A nanobody against a bacterial DUF4145 domain-containing protein

Our target was a bacterial protein containing a DUF4145 domain, and our binder was a nanobody.

The target sequence: MQGVMLGQLNTLKHDIENDLIFNLEKQTIGSVVADFLSLAKVSIEEKNKDVAAVLASAAIEDALKRYALLNGLEISEKKMDEVVNAIKSVGLLKGPQASLLSAYVKTRNKAFHAEWDNLETPEVKSLISFTEEFILKNLS

The starting nanobody: QVQLQESGGGLVQPGGSLRLSCAASGDIRNFKLMGWYRQSPGKQRELVATIIFEYFIFHVYSVKGRFTISRENAKNAWYLQMNSLKPEDTGVYYCHAIDRGYRSSWGQGTQVTVSS

The site was mostly helical, taking in target residues from V32 to A58 and from R108 to W116. Both chains are numbered sequentially, with no antibody numbering scheme. Every structure and binding outcome here was predicted by computer, and none was measured. In each round a script changed the incumbent, the best design so far. We began with a nanobody that could not be placed reliably on the target.

Round 1. K32I+F56V+Y102I was predicted to destabilize the complex. It put a branched aliphatic side chain into each CDR, at the cost of a charge and two aromatic rings. Neither design had a dependable pose, so contacts could not explain the result, and the start remained the incumbent.

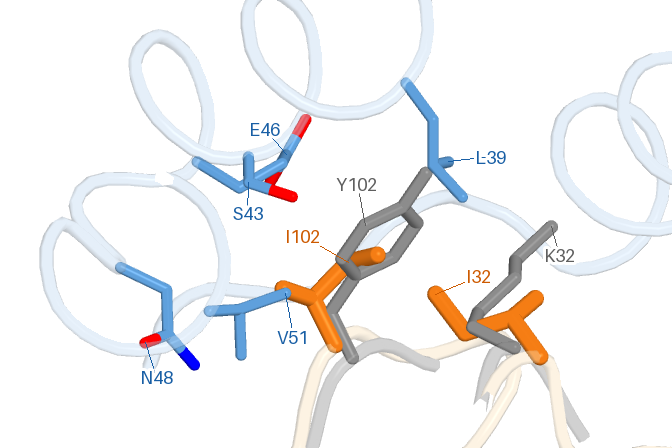
Binder changes K32I and Y102I near target L39, S43, E46, N48 and V51, with the old binder laid onto the new pose, old side chains gray, new ones orange and target residues blue. The close-ups each come from a single predicted structure, whose polar contacts are dashed; a bond that most other predictions lack is treated as absent in the text.

Round 2. With L33F+Y55H+F58L, the predicted complex became less stable. CDR1 gained a ring, while CDR2 traded two large aromatics for smaller residues. The placement stayed uncertain, and we kept the start.

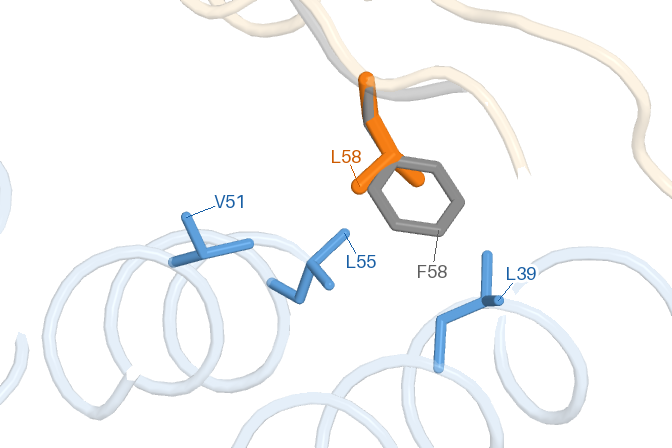
Binder change F58L near target L39, V51 and L55, with the old binder laid onto the new pose.

Round 3. F53H+E54V+I98K was also predicted to be destabilizing. It made two hydrophobic positions, in CDR2 and CDR3, more polar and removed an acid from CDR2. Without a credible pose there were no contacts to interpret, and the changes were dropped.

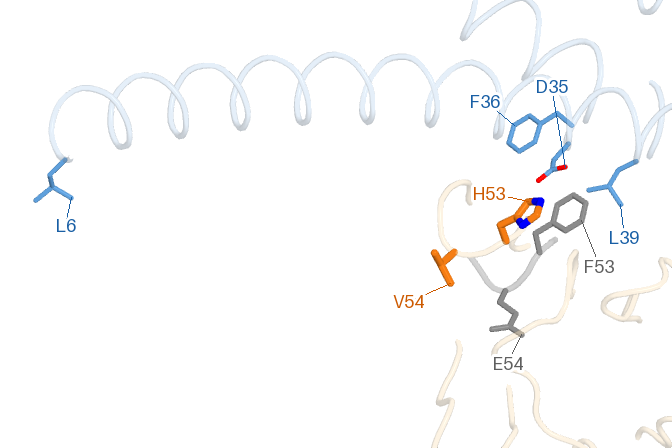
Binder changes F53H and E54V near target L6, D35, F36 and L39.

Round 4. I52L+H96E lowered the predicted stability. One change moved a side-chain branch in CDR2, and the other put an acid at the base of CDR3. The binding arrangement was still unresolved, so the start stood.

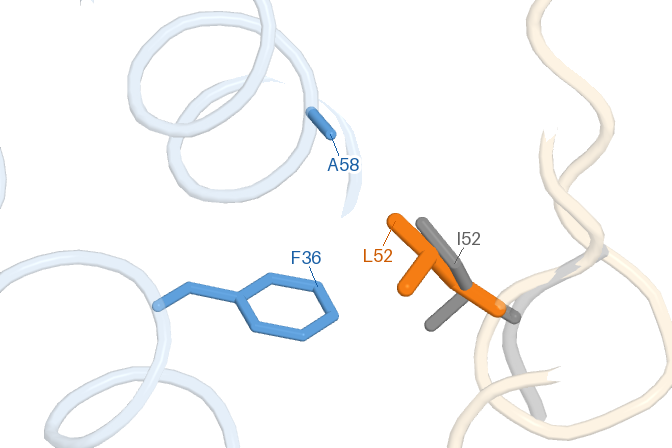
Binder change I52L near target F36 and A58, with the old binder laid onto the new pose.

Round 5. I52V+Y55I+D99T was predicted to stabilize the complex greatly, and all three changes entered the new incumbent. A defined pose emerged. In CDR2, V52 nestled against target F36 and L55, and I55 grazed target V32, while T99 in CDR3 made no lasting contact. Smaller side chains may have let CDR2 settle onto this hydrophobic patch, but no change could be credited alone.

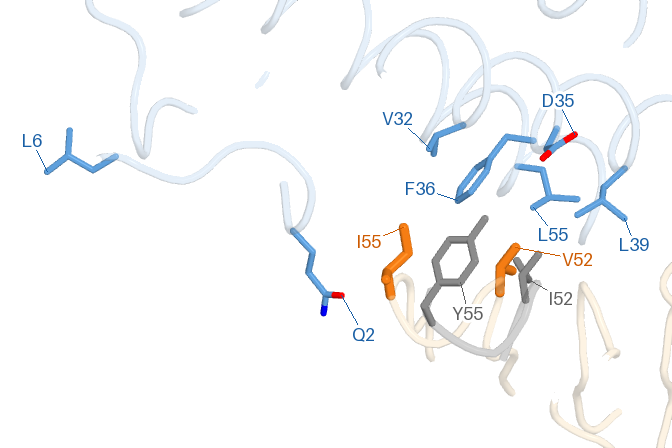
Binder changes I52V and Y55I near target Q2, L6, V32, D35, F36, L39 and L55.

Round 6. F53E+I98W+S104R was predicted to destabilize the complex severely, and no reliable pose survived. Binder F53 had rested on target D35, F36 and L39, I98 had touched target L39, and S104 had hydrogen-bonded to target E46. An acid beside D35 could be repelled, and the two bulkier CDR3 residues might not fit. We kept the incumbent.

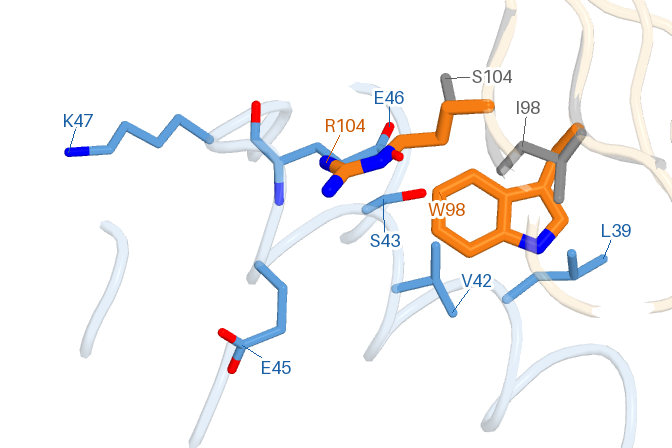
Binder changes I98W and S104R near target L39, V42, S43, E45, E46 and K47, with the variant laid onto the earlier pose.

Round 7. For F53Y+Y102W, the prediction was a less stable complex. Binder Y53 hydrogen-bonded to target D35 but gave up the phenylalanine's packing against F36 and L39. W102 covered target S38, L39 and V42, as the tyrosine had. The pose shifted, and binder L33 left target L55. The new hydrogen bond apparently did not repay the lost hydrophobic contact, and the pair was discarded.

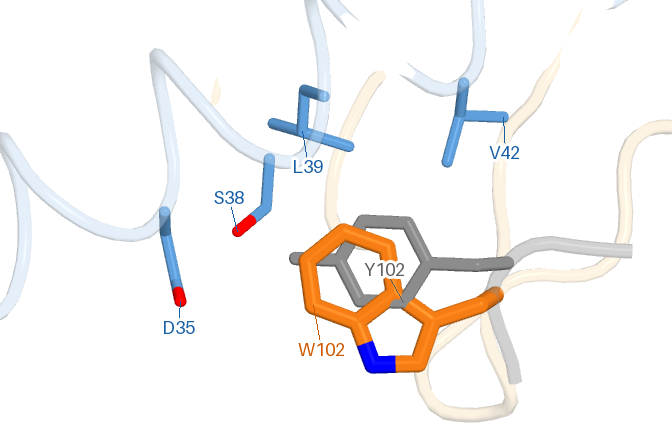
Binder change Y102W near target D35, S38, L39 and V42.

Round 8. V52Y+I55S+Y102W brought a large predicted destabilization. The nanobody no longer had a clear placement. Tyrosine may have been too big for the valine's place against target F36 and L55, while serine offered target V32 little hydrophobic surface. With binder position 102 changed too, the cause stayed open, and the incumbent held.

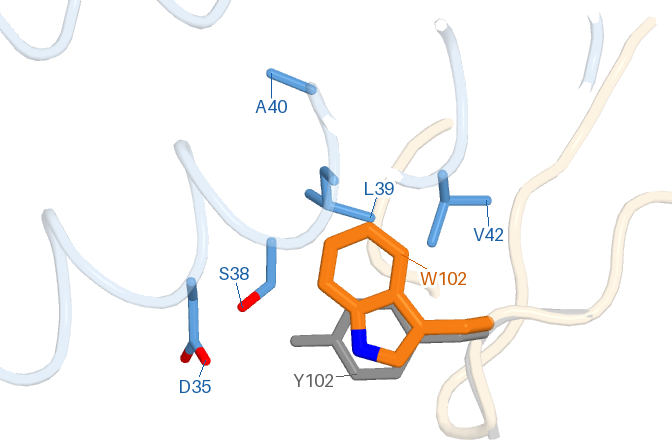
Binder change Y102W near target D35, S38, L39, A40 and V42, with the variant laid onto the earlier pose.

Round 9. I55P+S104N was predicted to destabilize the complex sharply. Binder P55 lost the light touch on target V32. N104 still lay against target E46, but hydrogen-bonded to N48 instead. As the pose shifted, binder F56 came away from target V54. Proline restricts the backbone and may have disturbed CDR2, although the asparagine could also have contributed. Neither was kept.

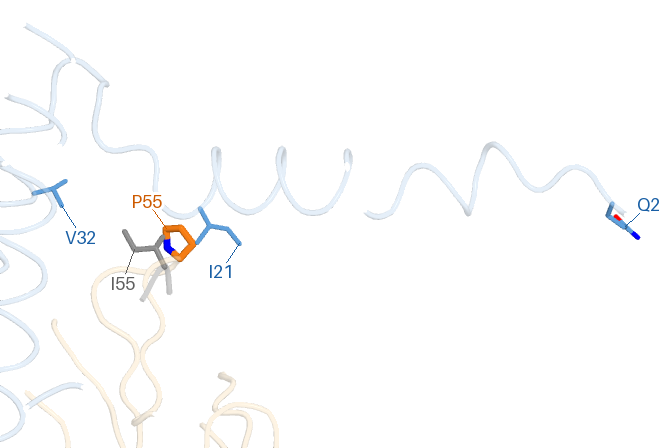
Binder change I55P near target Q2, I21 and V32.

Round 10. Predicted stability fell steeply with F58H+Y102F+S104G. Binder F58 had lain against target V54 and F112, a nonpolar surface probably less suited to histidine. The CDR3 changes each removed a hydroxyl, including the one bonded to target E46. No trustworthy pose remained to separate these effects, and the incumbent stayed.

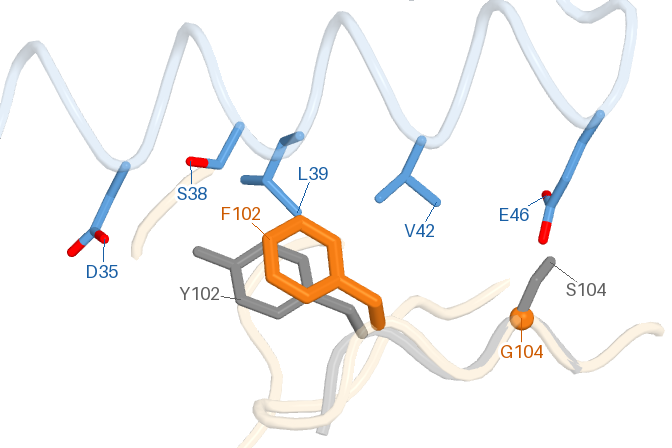
Binder changes Y102F and S104G near target D35, S38, L39, V42 and E46, with the variant laid onto the earlier pose.

Round 11. E54Y+Y102L was predicted to destabilize the complex. Binder position 54 made no persistent contact with either side chain. L102 reached only target V42, where tyrosine had also covered S38 and L39, and binder L33 slipped off target L55 as the pose moved. Reduced coverage of the helix was a plausible cost, and we left both changes behind.

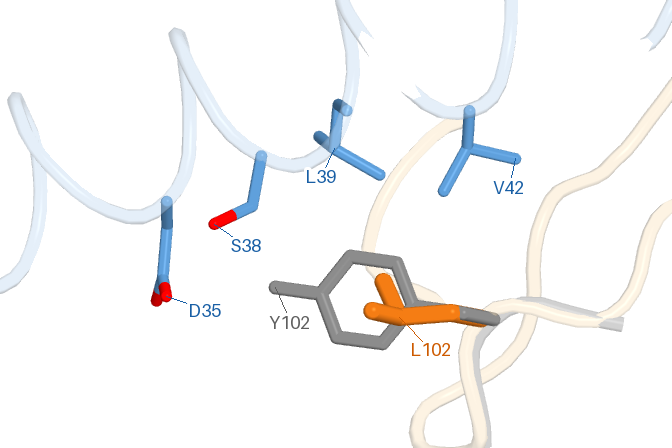
Binder change Y102L near target D35, S38, L39 and V42.

Round 12. V52I+F56L+F58I left the modelled complex far less stable. Binder I52 kept target L55 but lost F36, L56 kept F36 but lost V54 and A58, and I58 kept V54 but lost F112. In the shifted pose, binder K32 gained a salt bridge to target D35, and V60 moved from target A114 to W116, while binder L33 and L47 lost target L55 and D50 respectively. The salt bridge seemingly could not offset the thinner CDR2 packing, so the incumbent remained.

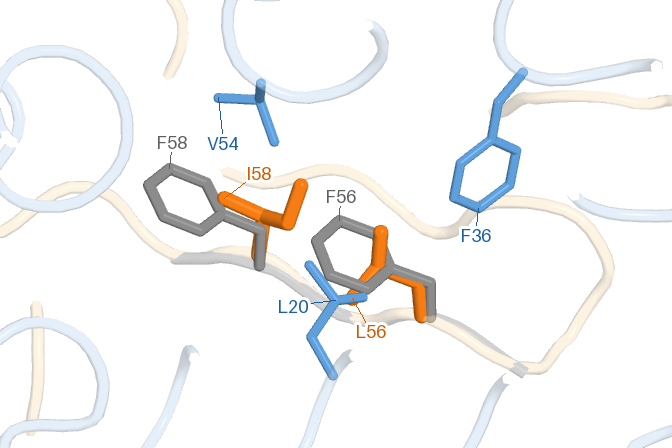
Binder changes F56L and F58I near target L20, F36 and V54, with the old binder laid onto the new pose.

Round 13. V52Y+F58V was predicted to be strongly destabilizing and was set aside. No dependable pose was found. Tyrosine may again have crowded target F36 and L55, while valine probably lacked the reach to span target V54 and F112 as binder F58 had.

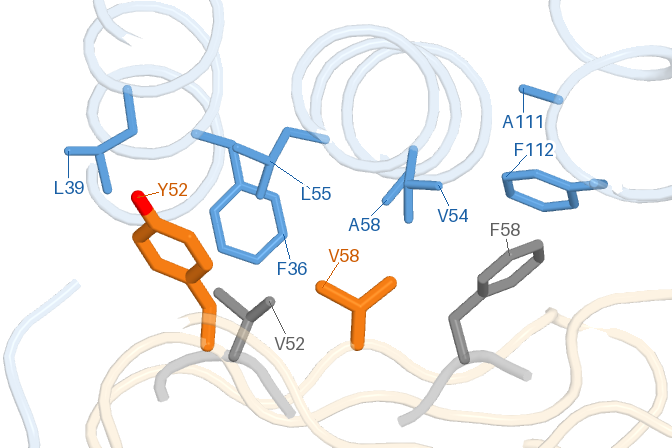
Binder changes V52Y and F58V near target F36, L39, V54, L55, A58, A111 and F112.

Round 14. K32Y+V52I caused a large drop in predicted stability. The nanobody adopted a different pose. Binder K32, in CDR1, had lain on target L39, whereas Y32 met target L24, V32 and F36 and hydrogen-bonded to the E25 backbone. I52 touched target V54 and L55 but, as in round 12, missed F36. These contacts belonged to another arrangement and did not by themselves explain the drop. The incumbent was retained.

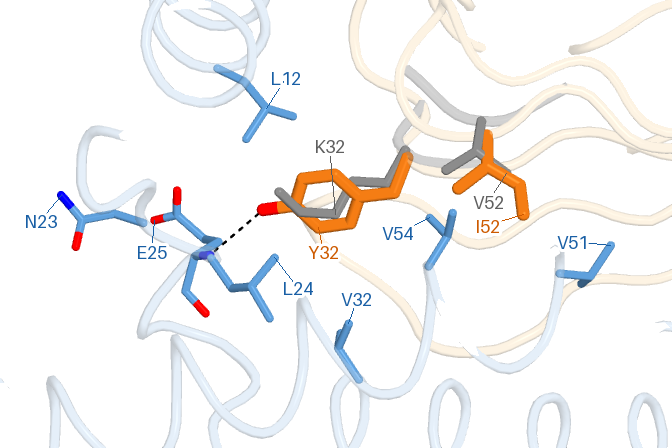
Binder changes K32Y and V52I near target L12, N23, L24, E25, V32, V51 and V54, with the old binder laid onto the new pose.

Round 15. K32R+L33I+F56W was predicted to destabilize the complex heavily. Each change preserved the general chemistry, yet the placement became unreliable. Binder K32 had contacted target L39, L33 had met target L55, and F56 had fitted among target F36, V54 and A58. Shape may therefore have mattered as much as chemical class. None of the changes went forward.

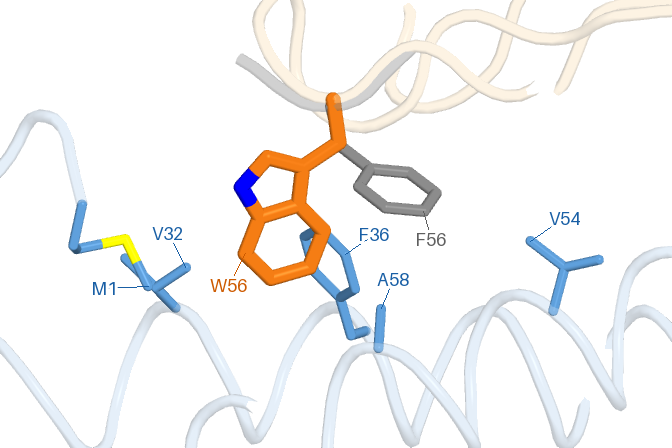
Binder change F56W near target M1, V32, F36, V54 and A58, with the variant laid onto the earlier pose.

Round 16. F58W+Y102N reduced the complex's predicted stability. In a different pose, binder W58 kept target F112, exchanged V54 for F36, A58 and E61, and hydrogen-bonded to D62. N102 left target S38, L39 and V42 for a hydrogen bond to N48. The tryptophan's wider reach apparently did not compensate for the rearrangement, and the incumbent held.

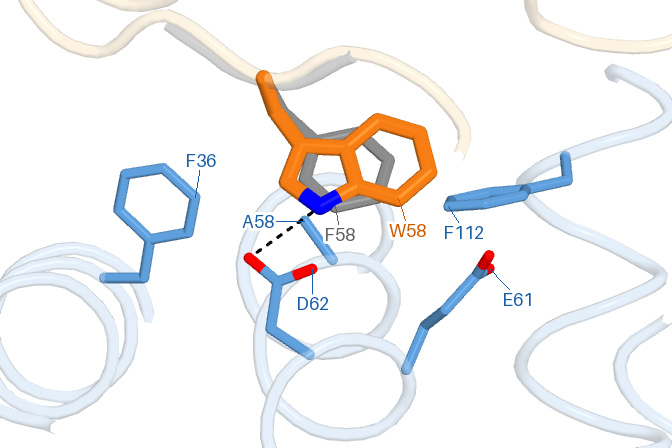
Binder change F58W near target F36, A58, E61, D62 and F112, with the old binder laid onto the new pose.

Round 17. F53L+R100K was predicted to stabilize the complex, and both changes joined the incumbent. Binder L53 kept target D35 and F36 and exchanged L39 for V32, while position 100 still had no stable contact. The pose shifted, giving binder K32 a salt bridge to target D35, binder E46 a hydrogen bond to target W116, and binder Y61 a backbone-to-backbone hydrogen bond with target F112. Binder L33 lost target L55, so that contact was evidently dispensable here. Leucine may have allowed better seating, though it was never tried without R100K.

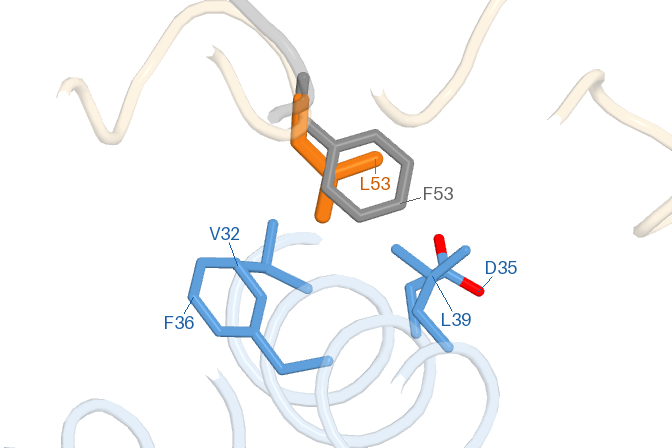
Binder change F53L near target V32, D35, F36 and L39.

The best design overall carried I52V+F53L+Y55I+D99T+R100K. Its predicted complex was far more stable than the start's, although confidence in the interface was only moderate.

Its sequence: QVQLQESGGGLVQPGGSLRLSCAASGDIRNFKLMGWYRQSPGKQRELVATIVLEIFIFHVYSVKGRFTISRENAKNAWYLQMNSLKPEDTGVYYCHAITKGYRSSWGQGTQVTVSS

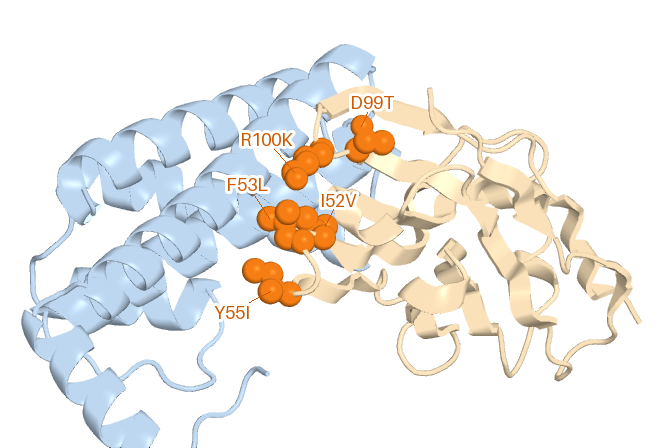
The whole final complex, with the target pale blue, the binder pale orange and side chains that differ from the start as orange spheres.

So what did this target want? The predictions favored a hydrophobic CDR2 over target V32, F36, V54, L55, A58 and F112, with compact aliphatic residues at binder positions 52, 53 and 55 and phenylalanines at 56 and 58. Around that core, they favored binder K32 pairing with target D35, I98 on target L39, Y102 lying along target S38, L39 and V42 while hydrogen-bonding to D35, and a small hydroxyl at 104 for target E46.

The framework also contributed, though it was never varied. Binder Y37 hydrogen-bonded to target N48, L47 lay on target D50, V51 and V54, and binder E46, V60 and Y61 engaged the target from F112 to W116.

The predictions argued against anything larger than valine at binder position 52, polar residues at 53, serine or proline at 55, and replacing F56, F58 or Y102, even with larger rings. New hydrogen bonds tended not to pay when established packing was lost. Because every round combined changes, these preferences remained inferences about each position.